Editing a nanobody against an archaeal core-binding domain

The target was a core-binding (CB) domain-containing protein from Candidatus Bathyarchaeota archaeon, possibly just one domain of it, and the binder was a 116-residue nanobody. All structures and outcomes here came from computation, and none was measured experimentally.

Target sequence: MASGKYSVFKSNPDLKRWLTNLSRDSPITAEVYMRRVRKICELLDTTLKGLLVTSRTYIKGFQDSLEDLVTKLESEKKSPGYIRGLLKSVRSWLRYNDVILTRKIKISNPNTIPTIEDE

Starting nanobody: EVQLQASGGGLVQAGGSLRLSCAASRSSNPIERMGWYRQAPGKQRELVASILVDGTTNYPDSVKGRFAISRDNAENTVYLQMNSLKPEDTAVYYCNTRDLLGQEFWGQGTQVTVSS

In silico complex, binder last:
Amino acid sequence: MASGKYSVFKSNPDLKRWLTNLSRDSPITAEVYMRRVRKICELLDTTLKGLLVTSRTYIKGFQDSLEDLVTKLESEKKSPGYIRGLLKSVRSWLRYNDVILTRKIKISNPNTIPTIEDE
Amino acid sequence: EVQLQASGGGLVQAGGSLRLSCAASRSSNPIERMGWYRQAPGKQRELVASILVDGTTNYPDSVKGRFAISRDNAENTVYLQMNSLKPEDTAVYYCNTRDLLGQEFWGQGTQVTVSS
């Protein structure tokens, strides 16, 4: 909604800069990344600023939470592309704000048949 | 599992001040929201103040302007400065946390008593 979009920009000028920068590649890139990063904030029940503060304060726990989220989404049968897109958007937002996540979070092939329970 | 250790309660005269603190143990999932609730005898537990990791605060009208919540993200500690206390503020005060995956944890409570 237009009012919600303006409210988010007024309260977060770094968001405006990030999206402006992305739209230099293409306007579609900015739109896709904004949609994805909004979704992961909903899934983690946090905010864009919260993502930055948490990653700066406790980066191991933040990456653990992302990994747990990936596990949850895989259990819900979300596609690897969907999950990868969410992670890319978070990494882009954080990197634009000088935070680099170093953990390689792997995503399962959905066609792989589970063999045993993890023990 | 997040363990919450609250302190700072006690007896104070009306018009006085108290500062509550609550330290949360480190857990695998970062704490997103910290807050304080209170419950007086015969009443339902009510929100007193909450604060997000980004500093955003929320207060009900009954305490707005008198109470101030703050947090130290590095120490996982939340504080409640209570000024201009009234007998109506007498209650057990509970700290509460919610992590990034939605799990909630509660402290055991600390008594605040405001005498006239």

Residues are numbered sequentially along each chain, not by an antibody scheme. The starting design sat across helical and loop segments of the target. In CDR1, R26 lay against target Y58, the S27 backbone hydrogen-bonded to that tyrosine, and P30 nestled among target T54, Y58, G61 and F62. Binder N29 and E32 hydrogen-bonded to target S65 and T46, respectively. In CDR2, V53 rested on the target's G50 and its own V53, while binder D54 met target T47 and K49. From CDR3, R98 formed a salt bridge with target D45, L100 touched target T46 and S65, and L101 touched target D68.

Every edit was to the nanobody. Each trial was built on and compared with the working design, meaning the best one so far.

Trial 1 was L101W, replacing the CDR3 leucine that lay against target D68. The edit was expected to reduce affinity greatly. No reliable binding arrangement emerged, leaving no new contacts to examine. The large, rigid indole may have been hard to accommodate beside the target helix.

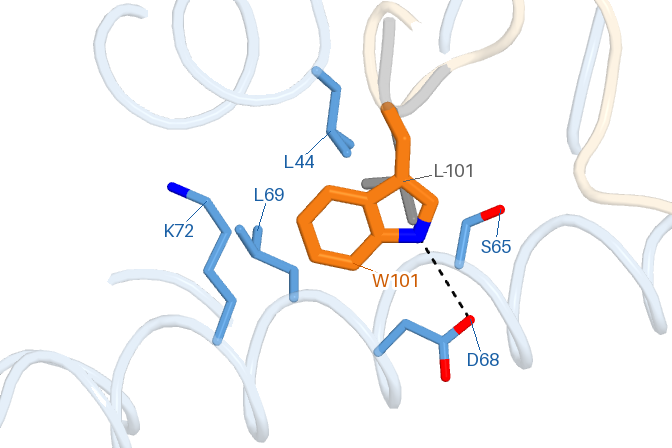
L101W near target S65, D68 and L69, with the old side chain gray, the new one orange and target residues blue. Throughout, dashed lines are the polar contacts of just the one model drawn; the discussion ignores those that don't recur across predictions.

Trial 2 combined N29Y+P30N+L101R, changing the residues that met target S65, the patch around Y58, and D68. The calculation disfavored the set. R101 formed salt bridges with target D64 and D68, but Y29 only grazed target Y58, and the S27 backbone bond disappeared. N30 hydrogen-bonded to the target T54 backbone while losing G61 and F62. The looser CDR1 fit may have outweighed the new charge pairs, though no edit was isolated.

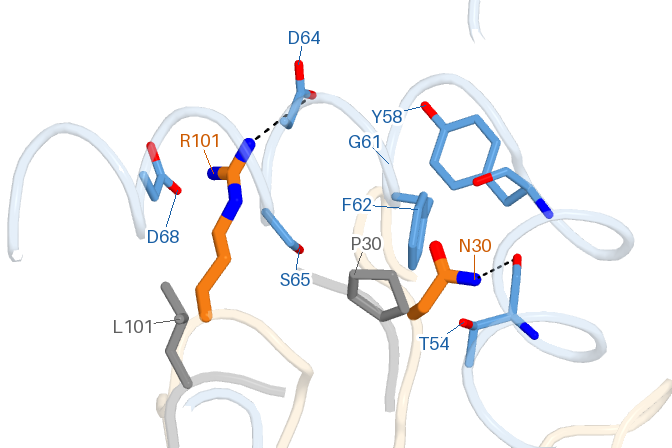
P30N and L101R with target T54, Y58, D64 and D68.

Trial 3 tried P30L alone, at the proline seated among target T54, Y58, G61 and F62. By the model, this variant was far less likely to bind, and its placement was uncertain. Leucine kept the hydrophobic character, so proline's compact shape or its restraint of the loop backbone probably mattered.

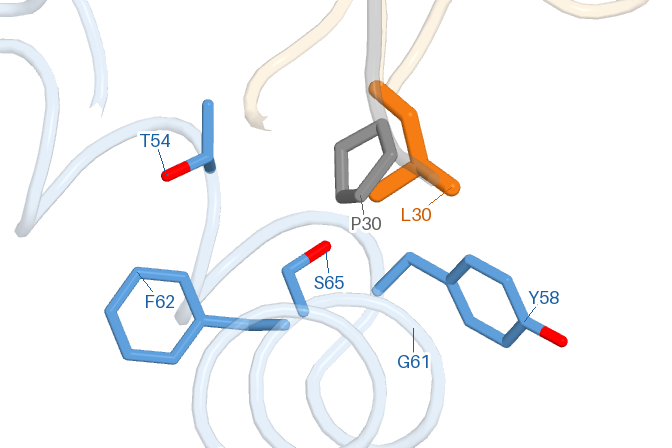
P30L beside target T54, Y58, G61 and F62.

Trial 4 introduced L100T where leucine had touched target T46 and S65. This was computed to be unfavorable. The threonine touched only target L44, and binder R98 kept its salt bridge to D45 but lost its other contacts there. A shorter, more polar side chain probably filled the space less well.

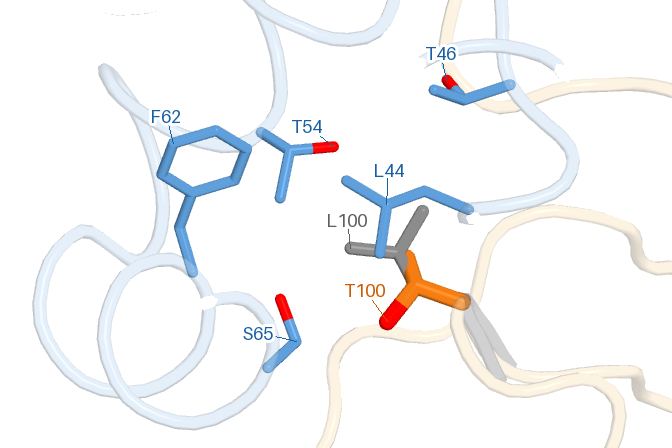
L100T with target L44, T46, F62 and S65.

Trial 5 made S27I, at a serine that bonded through its backbone to target Y58. The edit was predicted to be neutral and was not kept. Isoleucine scarcely reached Y58, but the backbone of binder S28 took over the hydrogen bond, apparently compensating.

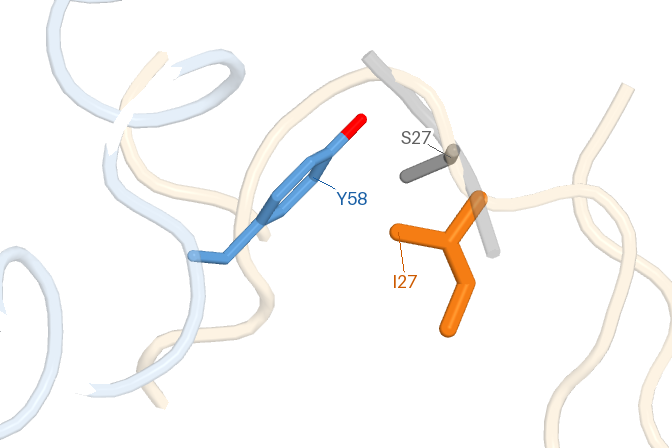
S27I next to target Y58.

Trial 6 joined P30N+V53Y+D54G. The proline had sat by target Y58, the valine on target G50 and V53, and the aspartate against target T47 and K49. The combination was predicted to be strongly deleterious. The model could not place it with confidence, and with three contact residues changed together, the cause was unresolved.

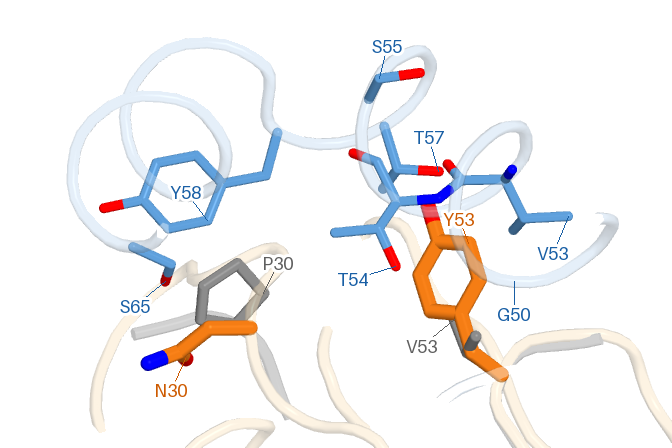
P30N and V53Y laid onto the earlier design's pose, near target G50, V53, T54 and Y58.

Trial 7 was P30N+E32Q+D54S, changing the same proline and the acidic residues that hydrogen-bonded to target T46 and T47. The calculation heavily disfavored it and gave no dependable pose. Glutamine and serine can still form hydrogen bonds, but the loss of the carboxylates could not be separated from the loss of proline.

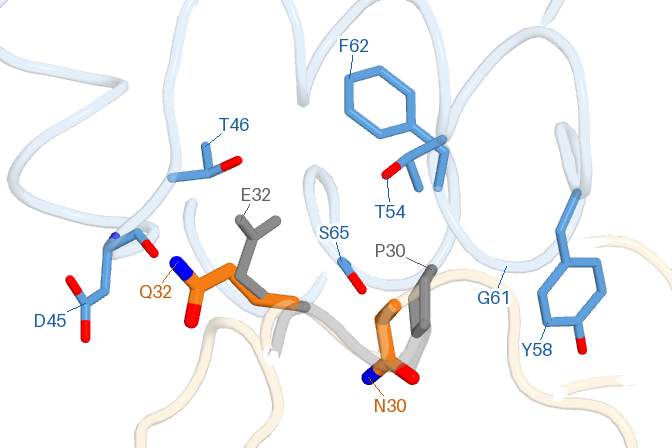
P30N and E32Q laid onto the earlier design's pose, near target T46, T54 and Y58.

Trial 8 placed L100M at the leucine touching target T46 and S65. Predicted affinity was essentially unchanged, and leucine stayed. Methionine held both contacts and also reached target L44 and F62, while binder R98 lost part of its hold on D45. Taken with the threonine result, this suggested that the site suited a fairly long nonpolar chain.

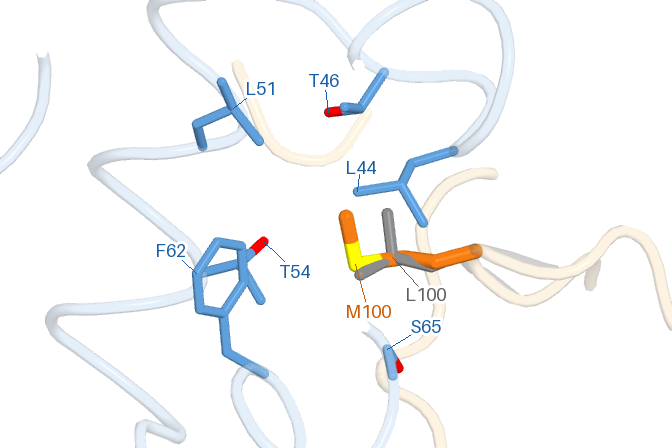
L100M among target L44, T46, F62 and S65.

Trial 9 made L52R, at a CDR2 leucine with no consistent target contact. The edit was expected to enhance affinity and entered the working design. Arginine formed a salt bridge with target D45 and a hydrogen bond to its backbone. Binder V53 and L100 also gained contact with target T54, although the S27 backbone bond was lost. The long, positive side chain probably helped by reaching an acidic group that leucine could not engage.

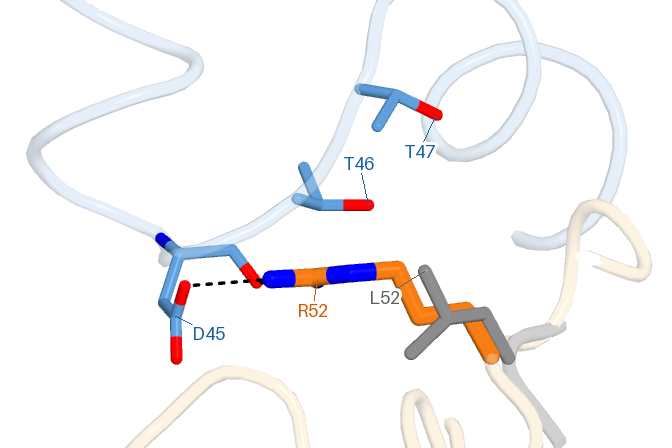
L52R with target D45, T46 and T47.

Trial 10 tested P30H in the patch formed by target T54, Y58, G61 and F62. It was computed to be highly unfavorable. Histidine retained T54 and Y58 but lost G61 and F62, as asparagine had, and binder L101 shifted from target S65 toward L69. Again, proline's small ring seemed to fit in a way the replacement could not.

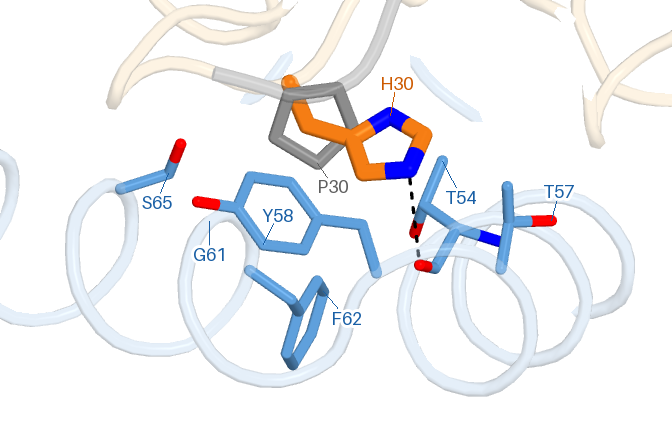
P30H beside target T54, Y58, G61 and F62.

Trial 11 combined S27N+S28P+R98E. Both serines had only brushed the target near Y58, while the arginine formed a salt bridge with target D45. The model made binding much less likely and found no trustworthy arrangement. Glutamate may have repelled D45, or the new proline may have distorted CDR1.

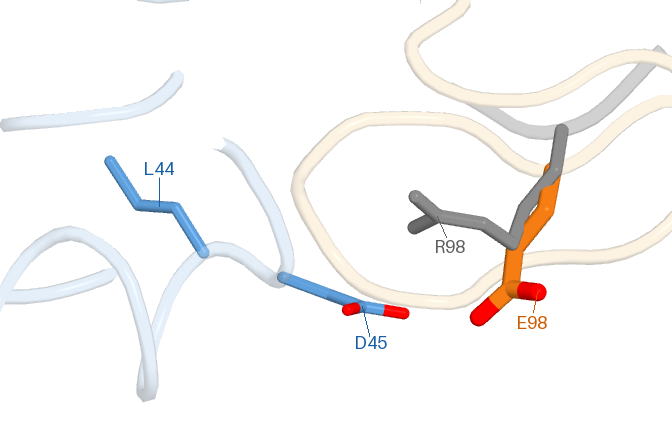
R98E near target L44 and D45.

Trial 12 was N29H, replacing the asparagine that hydrogen-bonded to target S65. The calculation favored it, and it joined R52 in the working design. Histidine lay against target D64 and S65 and hydrogen-bonded to D68. The S27 backbone bond returned, while binder L100 lost target T54. The ring probably covered more of the helix while still offering a polar group to its acidic face.

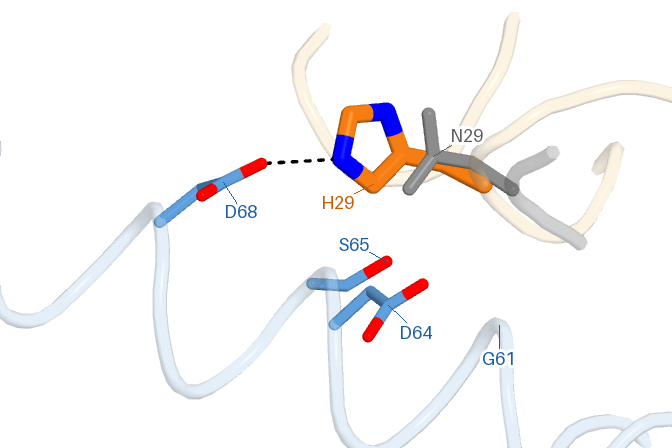
N29H with target D64, S65 and D68.

Trial 13 made R98Q, removing one of the arginines paired with target D45. The change was predicted to be neutral and was not adopted. Glutamine hardly touched D45, while binder R52 added a contact with target T47. With R52 also serving D45, the salt bridge from position 98 may have been dispensable.

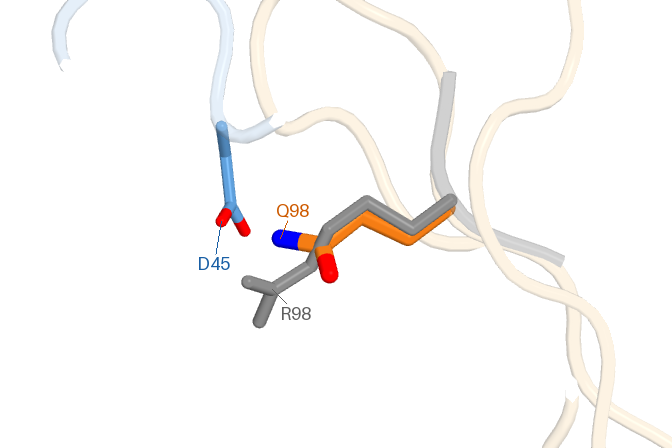
R98Q beside target D45.

Trial 14 put E32N in place of the glutamate that lay against and hydrogen-bonded to target T46. A reduction in affinity was expected. Asparagine bonded to the target D45 backbone instead, and binder L100 and V53 lost target T46 and T54, respectively. The shorter amide apparently could not reproduce glutamate's hold on T46.

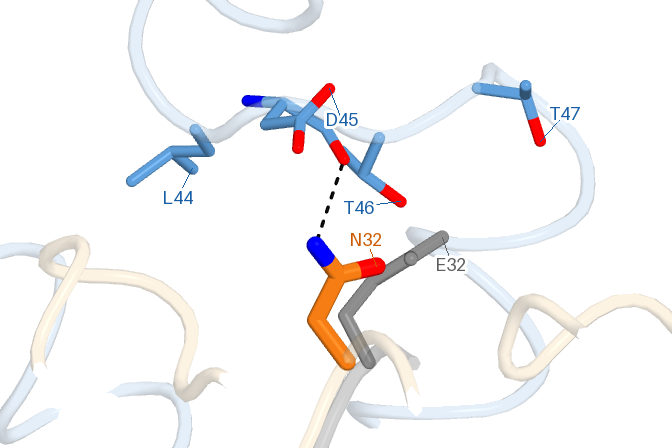
E32N with target D45, T46 and T47.

Trial 15 tried E32R at the same partner of target T46. This was predicted to be severely deleterious. The new arginine formed a salt bridge with target D45 and bonded to the L44 and D45 backbones, but it left T46. Binder R33 and R98 both lost their salt bridges to D45. Crowded positive charges may have compounded the loss of the T46 bond.

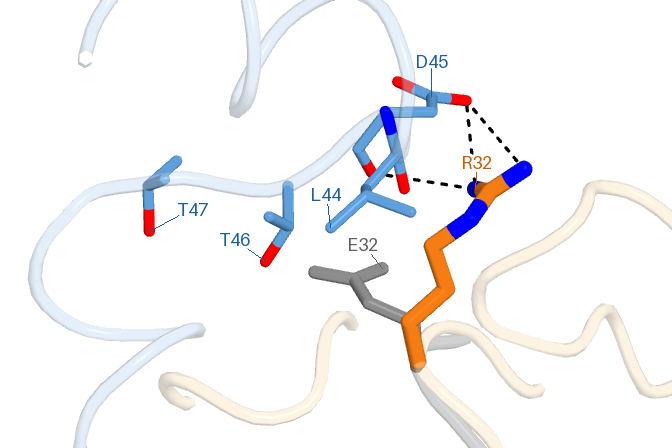
E32R with target L44, D45 and T46.

Trial 16 joined H29Y+R33N+D54E. The histidine had met target D64, S65 and D68, the arginine had paired with target D45, and the aspartate had contacted target T47 and K49. The set was predicted to be beneficial, and all three edits passed into the working design. Y29 kept histidine's contacts and also lay against D68. E54 retained the T47 bond and pressed on T47, K49 and G50, while N33 had no lasting contact. Broader coverage and less charge crowding near D45 were both plausible reasons, but no single edit could be credited. Y29 had also appeared in the disfavored trial 2, where its neighbors differed and it missed D68.

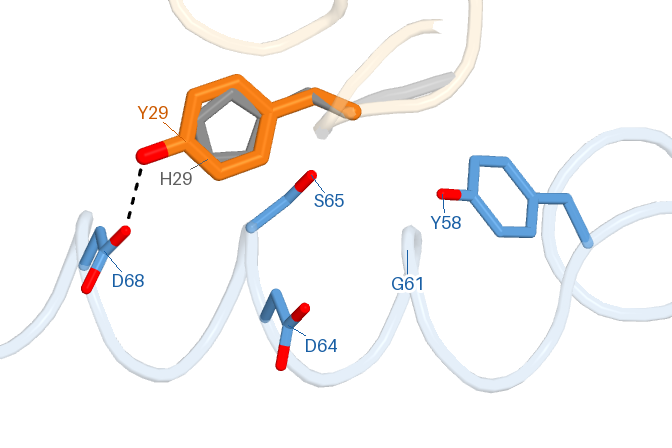
H29Y with target D64, S65 and D68.

Trial 17 was Y29F+R52Q+R98N, changing the tyrosine bonded to target D68 and both arginines paired with target D45. By the model, binding became far less likely, with no convincing pose. The set removed the tyrosine hydroxyl and both positive partners of D45, and either loss could have contributed.

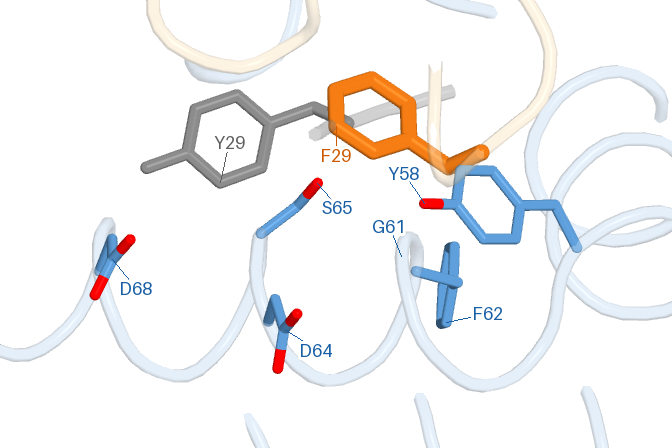
Y29F laid onto the earlier design's pose, near target D64, S65 and D68.

Trial 18 tested V53Y alone, at the binder valine resting on target G50, V53 and T54. The edit was computed to be unfavorable. Tyrosine gained a hydrogen bond to target T57 but left G50, and binder L100 lost target T54. The compact valine probably sat more closely against the helix at its glycine.

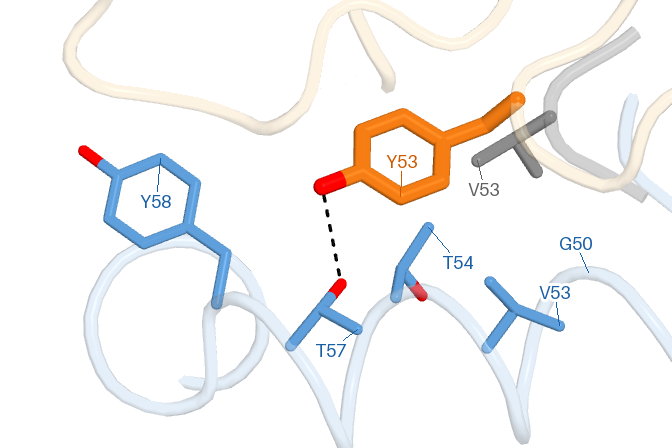
V53Y with target G50, V53, T54 and T57.

Trial 19 made S28L, at a serine that skimmed target Y58, G61 and D64. The calculation showed no real preference, so serine remained. L28 hydrogen-bonded to Y58 through its backbone, and its larger side chain seemed to add little.

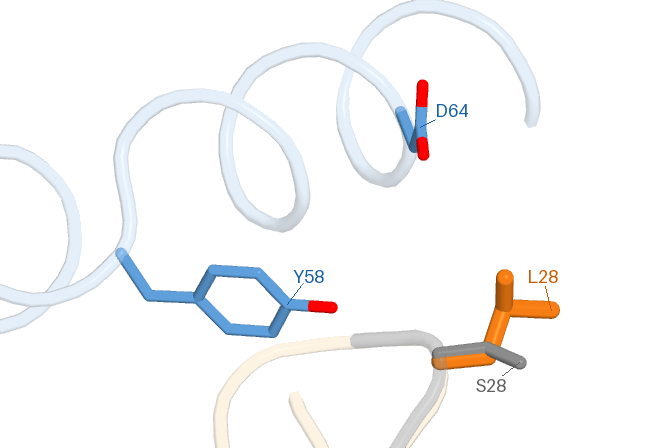
S28L near target Y58 and D64.

The best design overall came from trial 16. It differed from the start by N29Y+R33N+L52R+D54E, had a confidently modelled interface, and was expected to have much greater affinity.

Final nanobody: EVQLQASGGGLVQAGGSLRLSCAASRSSYPIENMGWYRQAPGKQRELVASIRVEGTTNYPDSVKGRFAISRDNAENTVYLQMNSLKPEDTAVYYCNTRDLLGQEFWGQGTQVTVSS

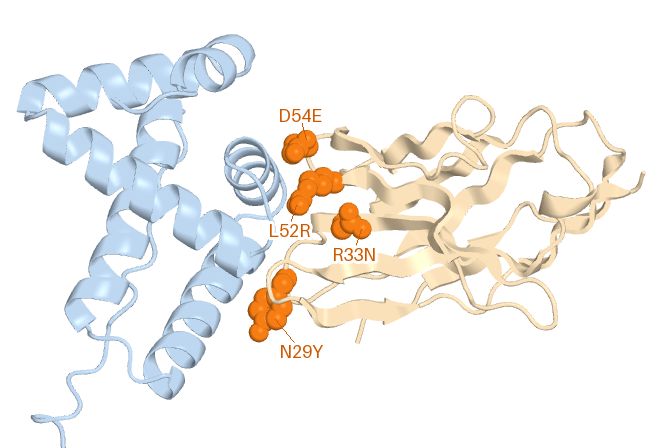
The whole final complex, with the target pale blue, the binder pale orange and the side chains that differ from the start as orange spheres.

For this target, the predictions favored proline at binder position 30, seated among target T54, Y58, G61 and F62, and glutamate at 32, bonded to target T46. Every variant that replaced either was disfavored. They also favored arginine at 52 to engage target D45, and a hydrogen-bonding ring at 29 facing target D64, S65 and D68. Histidine helped there on its own, whereas tyrosine was supported only as part of a set, as was the glutamate at 54 beside target T47 and K49.

The nonpolar contacts were best served by compact valine at binder position 53, leucine or methionine at 100, and leucine at 101. Positions 27 and 28 each tolerated a larger hydrophobic residue without gain, and 98 tolerated glutamine with R52 present. The predictions argued against bulky aromatics at 53 and 101, threonine at 100, and another arginine at 32, and cautioned against stripping D45 of all its positive partners. New hydrogen bonds and salt bridges tended not to pay when they displaced contacts the nanobody already had.